A binder for this site has to cover nonpolar side chains on several helices and a short strand, while accommodating the polar and charged groups among them. The target is an SXP/RAL-2 family protein from Strongyloididae, containing an Ani s 5-like cation-binding domain.

Target sequence: MIREGTETLPLTADEMKILTLVRDELTNKGKTSFDDFYQMLVEKNLELANKISSAREVWNSKFDHLQTDAKAWMEEVRQAKPSNGKTLTSEEMDEVMNRIRTSFNNLSDEAKKELEENFHAVVMQMGIENQNHMNGTTEGPNEE

The starting binder is a 112-residue nanobody: EVQLVESGGGLVQAGGSLRLSCVASGINFNFHDQAWYRQPPGNERDWVATIFGFLPFQADSVKGRFTVSRDNAKNTLYLQMNSLEPEDTATYYCWDDDSQIWGQGTLVTVSS

Co-folded model of the target and the binder:
């Protein structure tokens, strides 16, 4: 339903470079808030800042309308990112990813649909969409 | 040792589809910012698509045709390319922004 407006935001190559530079500069200063990111973005390119602000408003609106268990799952995903540059071992990362996927699979069908419809990119990054597509049309007869 | 290895390139007719993969070894991709670039024959390397945080961004030239995605369980970045045109002919490169590492590239040739 809202796939066109929320799955990707088309940018120029120069616009993408600006996003990366702002992220890097703020990271070097130990600043991680969106408000700091947005404020610096306005200084560098107001038109791009307006695009990002509009996308954030759409994101927040979709998030605010999620049911409680779907919101909790999104927060679990957000909190999984290692802080302070800490590197997880392969075993630690597998455990985190398995917990996130298990939590998703335990959600109600409606929560799953809300997340798949409104936050498809996040769901795909956790490896969930591949399982849903394995039963559809296959490219070849290689199942044993 | 840290490596990014692209695969899935090849010869395809115009209007066709390909799925490129970029598999990491020696590092864990989870939560990295990562991108696809392409270099058409005789031209500079051009940005195609990026995962920035959890958000996909893409160049206007591939809007609606290409989709970048990532499977963190497989440590793999993907580029789904649909409705391919001869102008999409290029060597496609994976880039990991956090480690500042390029892959070796995979050639895509789109014939008329």
């Amino acid at each position: 339903m809202i796939r066109e407006g929320t799955e990707t935001l088309p940018l120029t190559a120069d616009e993408m470079k600006i996003l990366t530079l702002v992220r890097d500069e703020l990271t070097n200063k130990g600043k991680t808030s969106f408000d700091d990111f947005y404020q610096m973005l306005v200084e560098k390119n107001l038109e791009l800042a307006n695009k990002i602000s509009s996308a954030r408003e759409v994101w927040n609106s979709k998030f605010d309308h999620l049911q409680t268990d779907a919101k909790a799952w999104m927060e679990e995903v957000r909190q999984a990112k290692p802080s302070n540059g800490k590197t997880l071992t392969s075993e630690e990362m597998d455990e985190v990813m398995n917990r996130i996927r298990t939590s998703f699979n335990n959600l109600s069908d409606e929560a799953k649909k809300e997340l798949e419809e409104n936050f498809h990119a996040v769901v795909m990054q956790m490896g969930i969409e591949n399982q849903n597509h394995m039963n559809g049309t296959t490219e070849g007869p290689n199942e044993e | 040792e840290v490596q990014l290895v692209e695969s899935g390139g090849g010869l395809v007719q115009a209007g066709g589809s390909l799925r490129l993969s970029c598999v990491a070894s020696g590092i864990n991709f989870n939560f990295h910012d990562q991108a696809w670039y392409r270099q058409p024959p005789g031209n500079e390397r051009d940005w195609v698509a990026t995962i920035f945080g959890f958000l996909p961004f893409q160049a206007d030239s591939v809007k609606g045709r290409f989709t970048v995605s990532r499977d963190n369980a497989k440590n793999t970045l993907y580029l789904q390319m649909n409705s391919l045109e001869p102008e999409d002919t290029a060597t496609y490169y994976c880039w990991d922004d956090d480690s500042q590492i390029w892959g070796q590239g995979t050639l895509v040739t789109v014939s008329s």

Numbering runs sequentially along each chain and follows no antibody scheme. Mutations always refer to the binder. All structures and binding outcomes here are computed predictions, not measurements.

We begin in CDR2 with Gly53Val and Phe54Glu. Gly53 grazes target Gln125, while Phe54 rests against target Val77, Val122 and Met126. In the prediction, this variant seems to bind far less strongly than the starting design. No reliable pose emerges, so contacts cannot explain the loss, though a charge near nonpolar residues or crowding at position 53 could contribute.

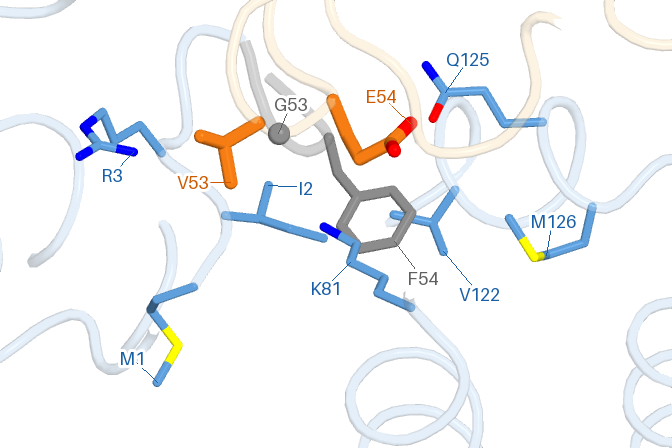
Phe54Glu and Gly53Val near target Val122, Gln125 and Met126, with old side chains gray, new ones orange and target residues blue. In every panel, a dashed line is a polar contact in that particular model; some don't hold up in repeat predictions, and the text doesn't count them.

Asn30Trp changes a CDR1 residue that touches only target Met93. This mutation strengthens predicted binding and is carried forward. The pose shifts, and the indole meets target Ala80, Met93, Val96, Met97, Ile100 and Met126, probably burying a hydrophobic pocket that asparagine cannot fill.

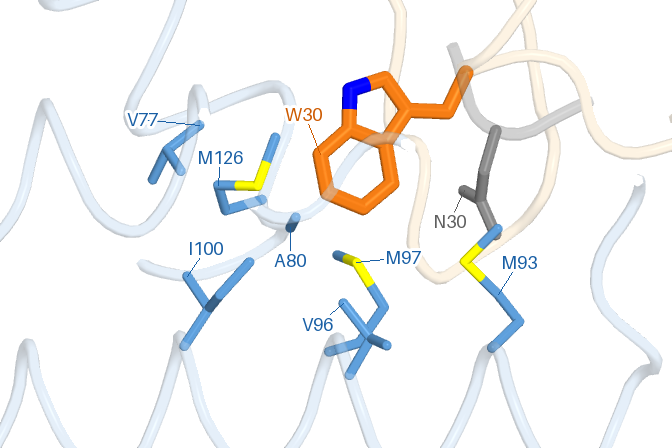
Asn30Trp among target Ala80, Met93, Val96, Met97, Ile100 and Met126.

Trp30Arg replaces that indole, and the accompanying Phe57Tyr alters a CDR2 ring lying against target Leu9, Leu11, Met16, Leu19 and Ile52. As modelled, this is probably a far worse binder. Arg30 pairs with target Asp94 but abandons most of the pocket, and Tyr57 loses target Ile52. Either loss of packing could contribute.

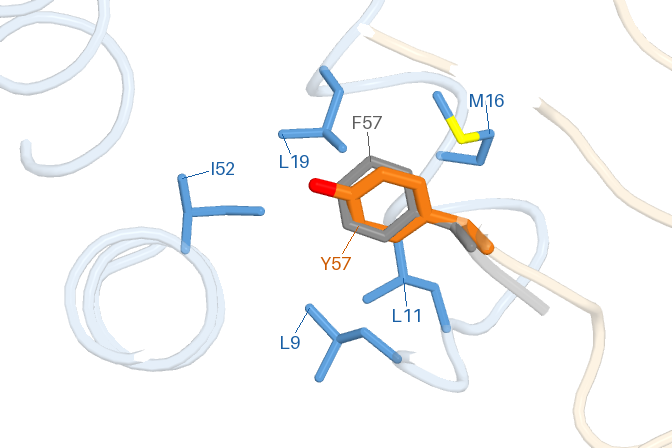
Phe57Tyr beside target Leu9, Leu11, Met16, Leu19 and Ile52.

Next come Asn28Lys, Phe52Glu and Phe54Gln. Asn28 hydrogen-bonds to the backbone of target Leu88, Phe52 contacts target Met16, Leu19, Arg23 and Phe37, and Phe54 keeps its original partners. The variant is predicted to lose much of its affinity. With no dependable pose, placing glutamate on a largely nonpolar patch is only one possible cause.

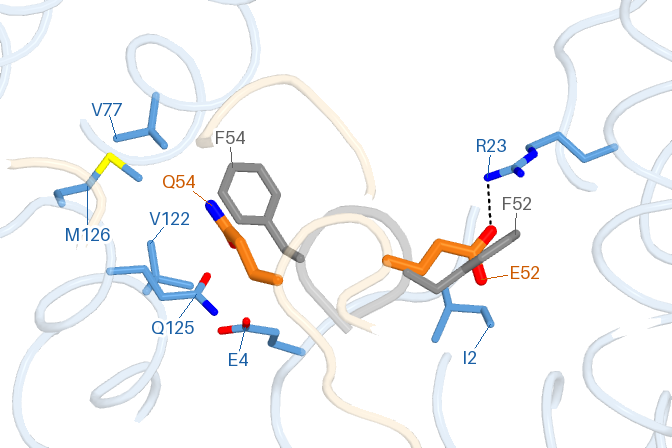
Phe54Gln and Phe52Glu with target Arg23, Val77, Val122 and Met126.

Asp33Tyr and Ala59Ser replace a salt-bridge partner of target Arg23 and a residue skimming target Leu11. Swapped into the best design so far, they hardly alter computed binding and are not kept. Tyr33 leans on target Thr20 and Arg23, perhaps offsetting the lost charge pair, while Ser59 remains peripheral.

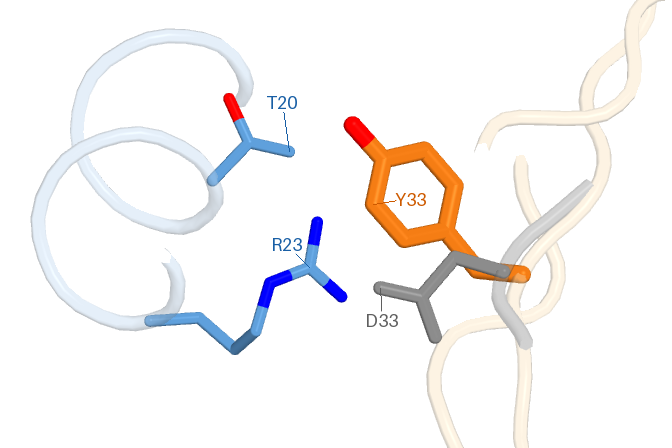
Asp33Tyr beside target Thr20 and Arg23.

Phe57Tyr is now paired with Ala59Leu, changing the ring on the target's leucine-rich patch and the alanine at its edge. This variant is a weaker predicted binder than the best design so far. Tyr57 keeps the same partners and Leu59 makes little contact, so the cause is unclear; burying a hydroxyl may be costly.

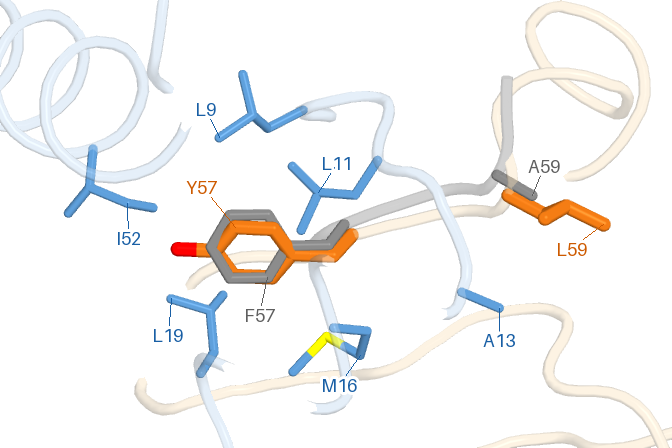
Phe57Tyr and Ala59Leu near target Leu9, Leu11, Ala13 and Met16.

Phe31Leu, Thr50Val and Phe54Leu come together. Phe31 touches target Lys81, Pro82, Leu88 and Met93, Thr50 meets target Met16, and Phe54 lies by target Val122. The modelled variant appears to bind much less strongly. Leu31 retains only target Lys81 and Pro82, Val50 keeps its partner, and Leu54 nearly disengages. Reduced packing is a plausible cause, but no mutation is isolated.

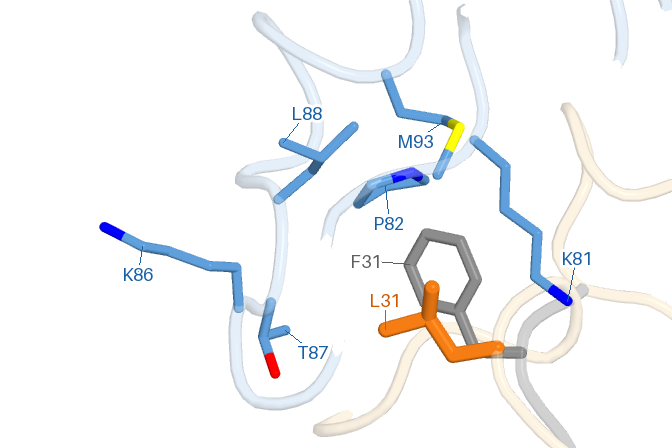
Phe31Leu near target Lys81, Pro82, Leu88 and Met93.

Phe52Met replaces the ring over target Met16 and Leu19, while Asp97Tyr removes a CDR3 carboxylate that pairs with target Arg23 but sits near target Asp24. Together they strengthen predicted binding, and both are kept. Met52 holds the ring's partners except target Phe37, Tyr97 meets target Thr20, and binder Asp98 takes up the salt bridge. Relieving repulsion while preserving charge pairing may help, though either mutation could be responsible.

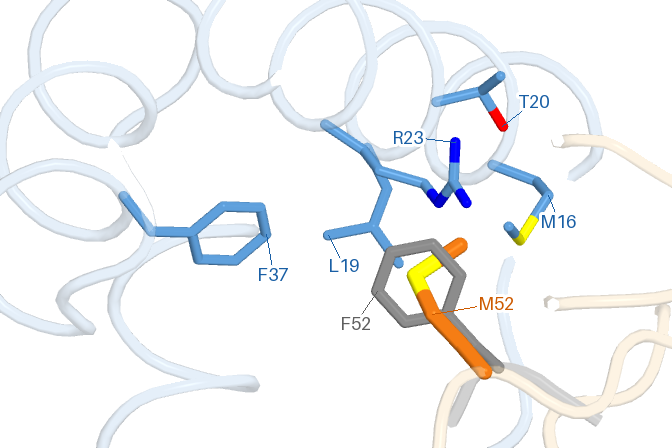
Phe52Met with target Met16, Leu19, Arg23 and Phe37.

Phe57Leu alone changes the ring now contacting target Leu9, Leu11, Leu19 and Ile52. By computation, this is probably a neutral change, and Phe57 stays. Leucine touches target Leu9, Leu11 and Met16, suggesting that a sizeable aliphatic group can serve here.

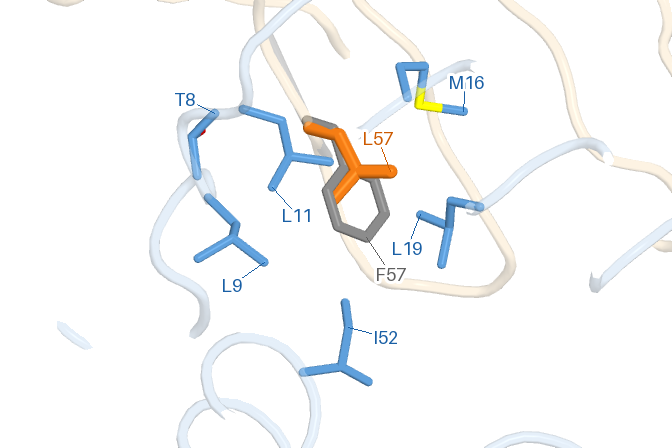
Phe57Leu among target Leu9, Leu11, Met16, Leu19 and Ile52.

Phe54Asn removes a ring that currently touches target Trp59, Val77, Val122, Gln125 and Met126. The variant roughly keeps its predicted affinity and is not adopted. Asn54 merely brushes target Gln125, so the ring apparently contributes less than its contacts suggest.

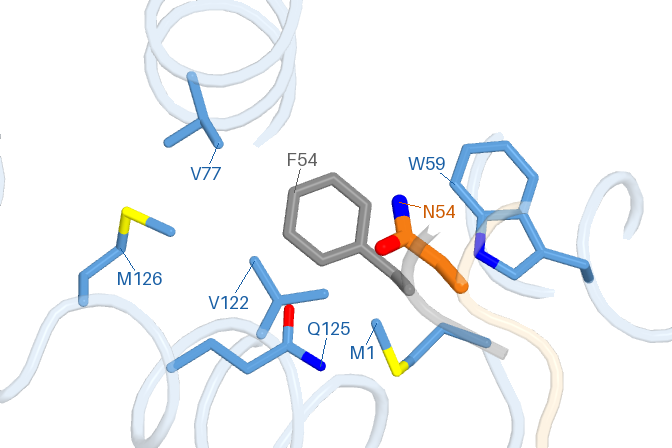
Phe54Asn near target Trp59, Val77, Val122, Gln125 and Met126.

Phe54Ile puts a branched side chain in place of the same ring. Introduced into the best design so far, it leaves expected binding about level, and Phe54 remains. Ile54 contacts only target Trp59, again implying that extensive packing here is dispensable.

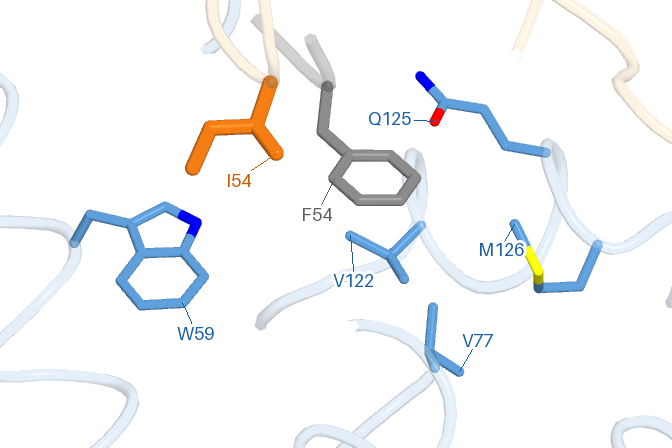
Phe54Ile near target Trp59, Val77 and Val122.

Ala59His enlarges the residue that skims target Leu11. This variant is essentially no different in predicted binding and is set aside. His59 reaches target Ala13, while binder Met52 loses target Leu19; these changes may cancel or matter little.

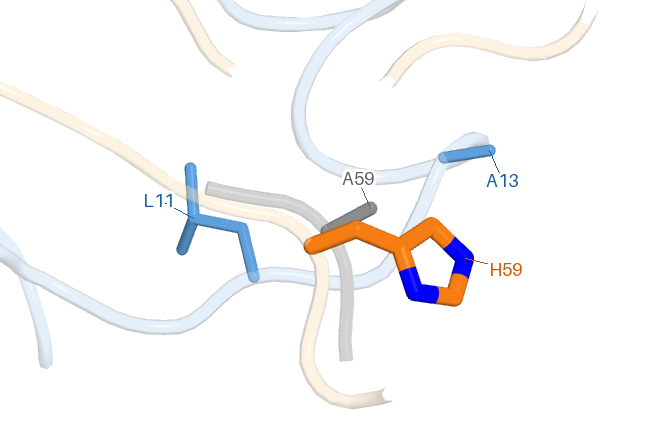
Ala59His beside target Leu11 and Ala13.

Now consider Asn28Arg, Pro56Ala and Gln58Val. Asn28 contacts target Thr87, Leu88 and Met93, while Pro56 and Gln58 make backbone hydrogen bonds to the target strand at Leu9 and Leu11. The variant seems to bind more strongly in the model, and all three mutations are carried forward. Arg28 hydrogen-bonds to target Ser90 and forms a salt bridge with target Asp94. The strand pairing persists, with Ala56 adding a backbone bond to target Glu7 and Val58 touching target Pro10. Either region could supply the gain.

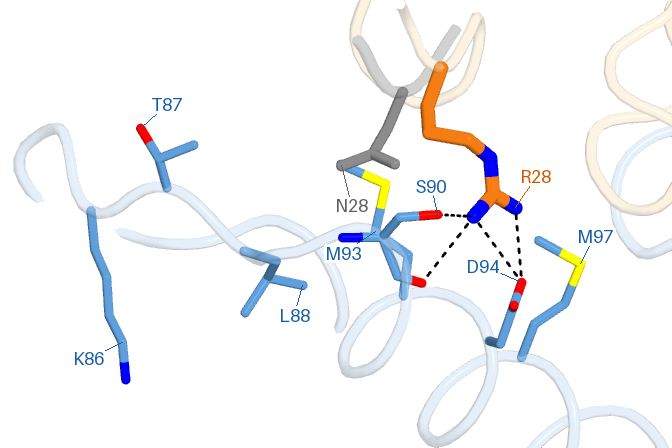
Asn28Arg near target Leu88, Ser90, Met93 and Asp94.

Asp33His removes a carboxylate paired with target Arg23. This mutation weakens computed binding. His33 still touches the arginine but forms no salt bridge. Since tyrosine is tolerated in an earlier background, the bridge may be replaceable when something compensates, such as packing against target Thr20.

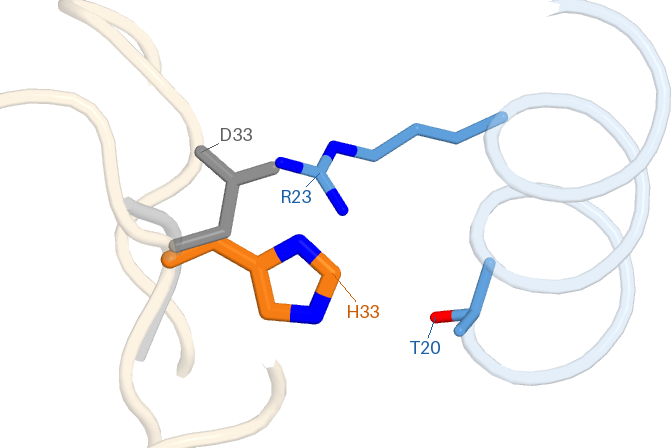
Asp33His beside target Thr20 and Arg23.

Trp30Gly takes the indole out of the pocket around target Val96 and Ile100. The prediction points to a worse binder. Glycine scarcely reaches target Met93 and Met97, and binder Arg28 loses its hydrogen bonds to target Ser90. Tryptophan probably both fills the pocket and positions its loop.

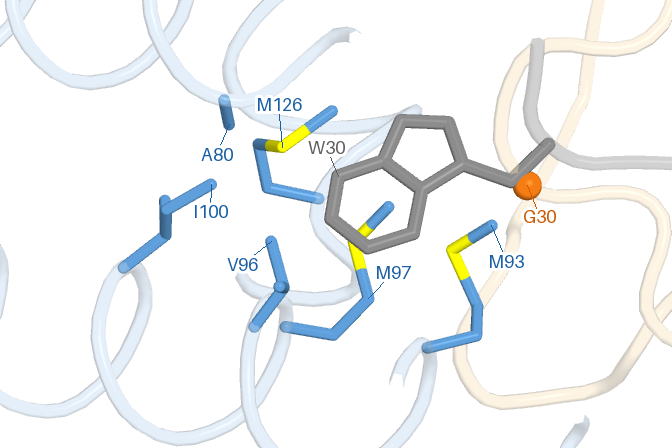
Trp30Gly among target Met93, Val96, Met97 and Ile100.

Asp33Arg, Val58Thr and Tyr97Pro alter residues contacting target Arg23, Pro10 and Thr20, respectively. The variant loses predicted affinity. Arg33 pairs with target Asp24 but approaches the positive target Arg23, whose bridge to binder Asp98 also disappears. Thr58 loses target Pro10, and Pro97 makes no lasting contact. Repulsion and lost packing may both count.

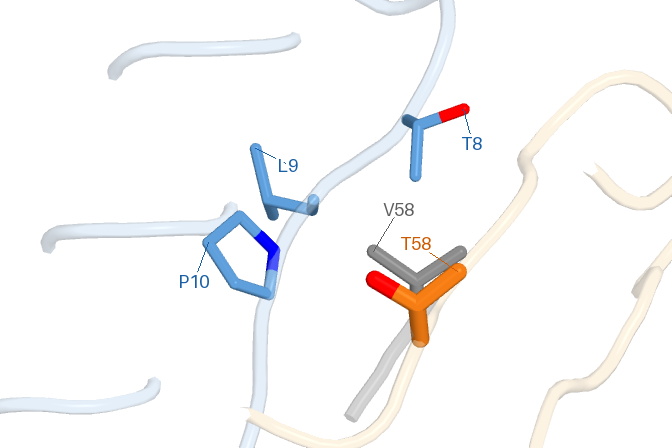
Val58Thr beside target Thr8, Leu9 and Pro10.

Ile51Tyr and Phe57Val change a residue grazing target Gln125 and the ring on the target's leucine-rich patch. Swapped into the best design so far, they severely impair modelled binding. Tyr51 reaches target Thr6 and hydrogen-bonds to target Gln125, Val57 retains only target Leu11 and Met16, and binder Arg28 loses its salt bridge. Valine may be too short, or tyrosine may displace the binder.

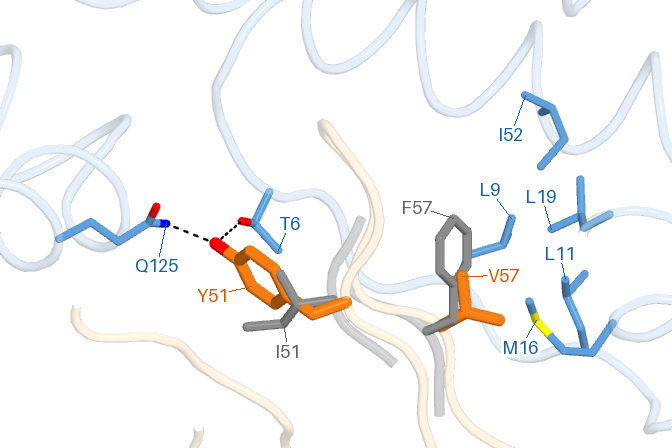
Phe57Val and Ile51Tyr with target Thr6, Leu11, Met16 and Gln125.

Arg28His and Phe57Leu replace the partner of target Ser90 and Asp94, together with that same ring. This variant is expected to be a weaker binder than the best design so far. His28 trades those polar contacts for a bond to the backbone of target Leu88, and Leu57 misses target Leu19 and Ile52. Because Phe57Leu alone is neutral in an earlier background, losing arginine is the likelier cause.

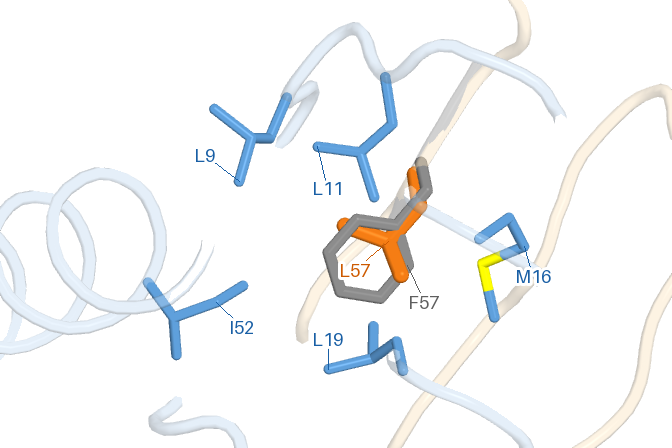
Phe57Leu beside target Leu9, Leu11, Met16, Leu19 and Ile52.

The best design overall carries Asn28Arg, Asn30Trp, Phe52Met, Pro56Ala, Gln58Val and Asp97Tyr. It is predicted to bind far better than the start, through a confidently modelled interface.

Final sequence: EVQLVESGGGLVQAGGSLRLSCVASGIRFWFHDQAWYRQPPGNERDWVATIMGFLAFVADSVKGRFTVSRDNAKNTLYLQMNSLEPEDTATYYCWDYDSQIWGQGTLVTVSS

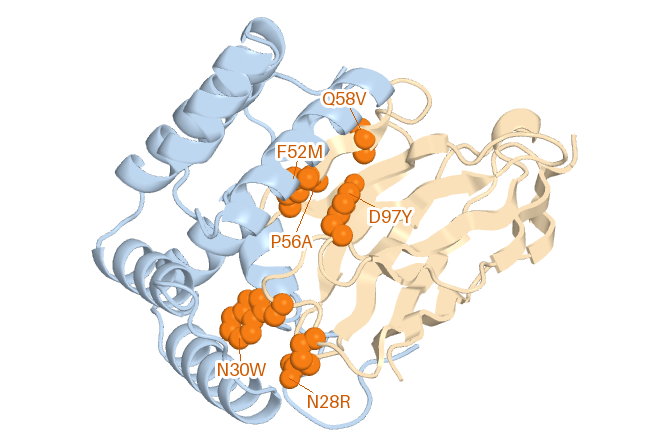
The final complex, with the target pale blue, the binder pale orange and side chains that differ from the start as orange spheres.

For this target, the predictions favor two hydrophobic anchors on the binder. One is tryptophan at 30, in the pocket around target Met93, Val96 and Ile100, with Phe31 alongside. The other is phenylalanine or leucine at 57, against target Leu9, Leu11 and Met16, flanked by backbone pairing with the target strand. Around these, they favor arginine at 28 for target Ser90 and Asp94, and carboxylates at 33 and 98 for target Arg23. Binder Met52, Ala56, Val58 and Tyr97 are supported only in combination, while positions 54 and 59 tolerate some variety.

The predictions argue against emptying the pocket at binder position 30 or dropping the salt bridge at 33 without compensation. More tentatively, since these changes come only in combinations, they disfavor glutamate at 52 or 54, arginine at 33, and tyrosine or valine at 57.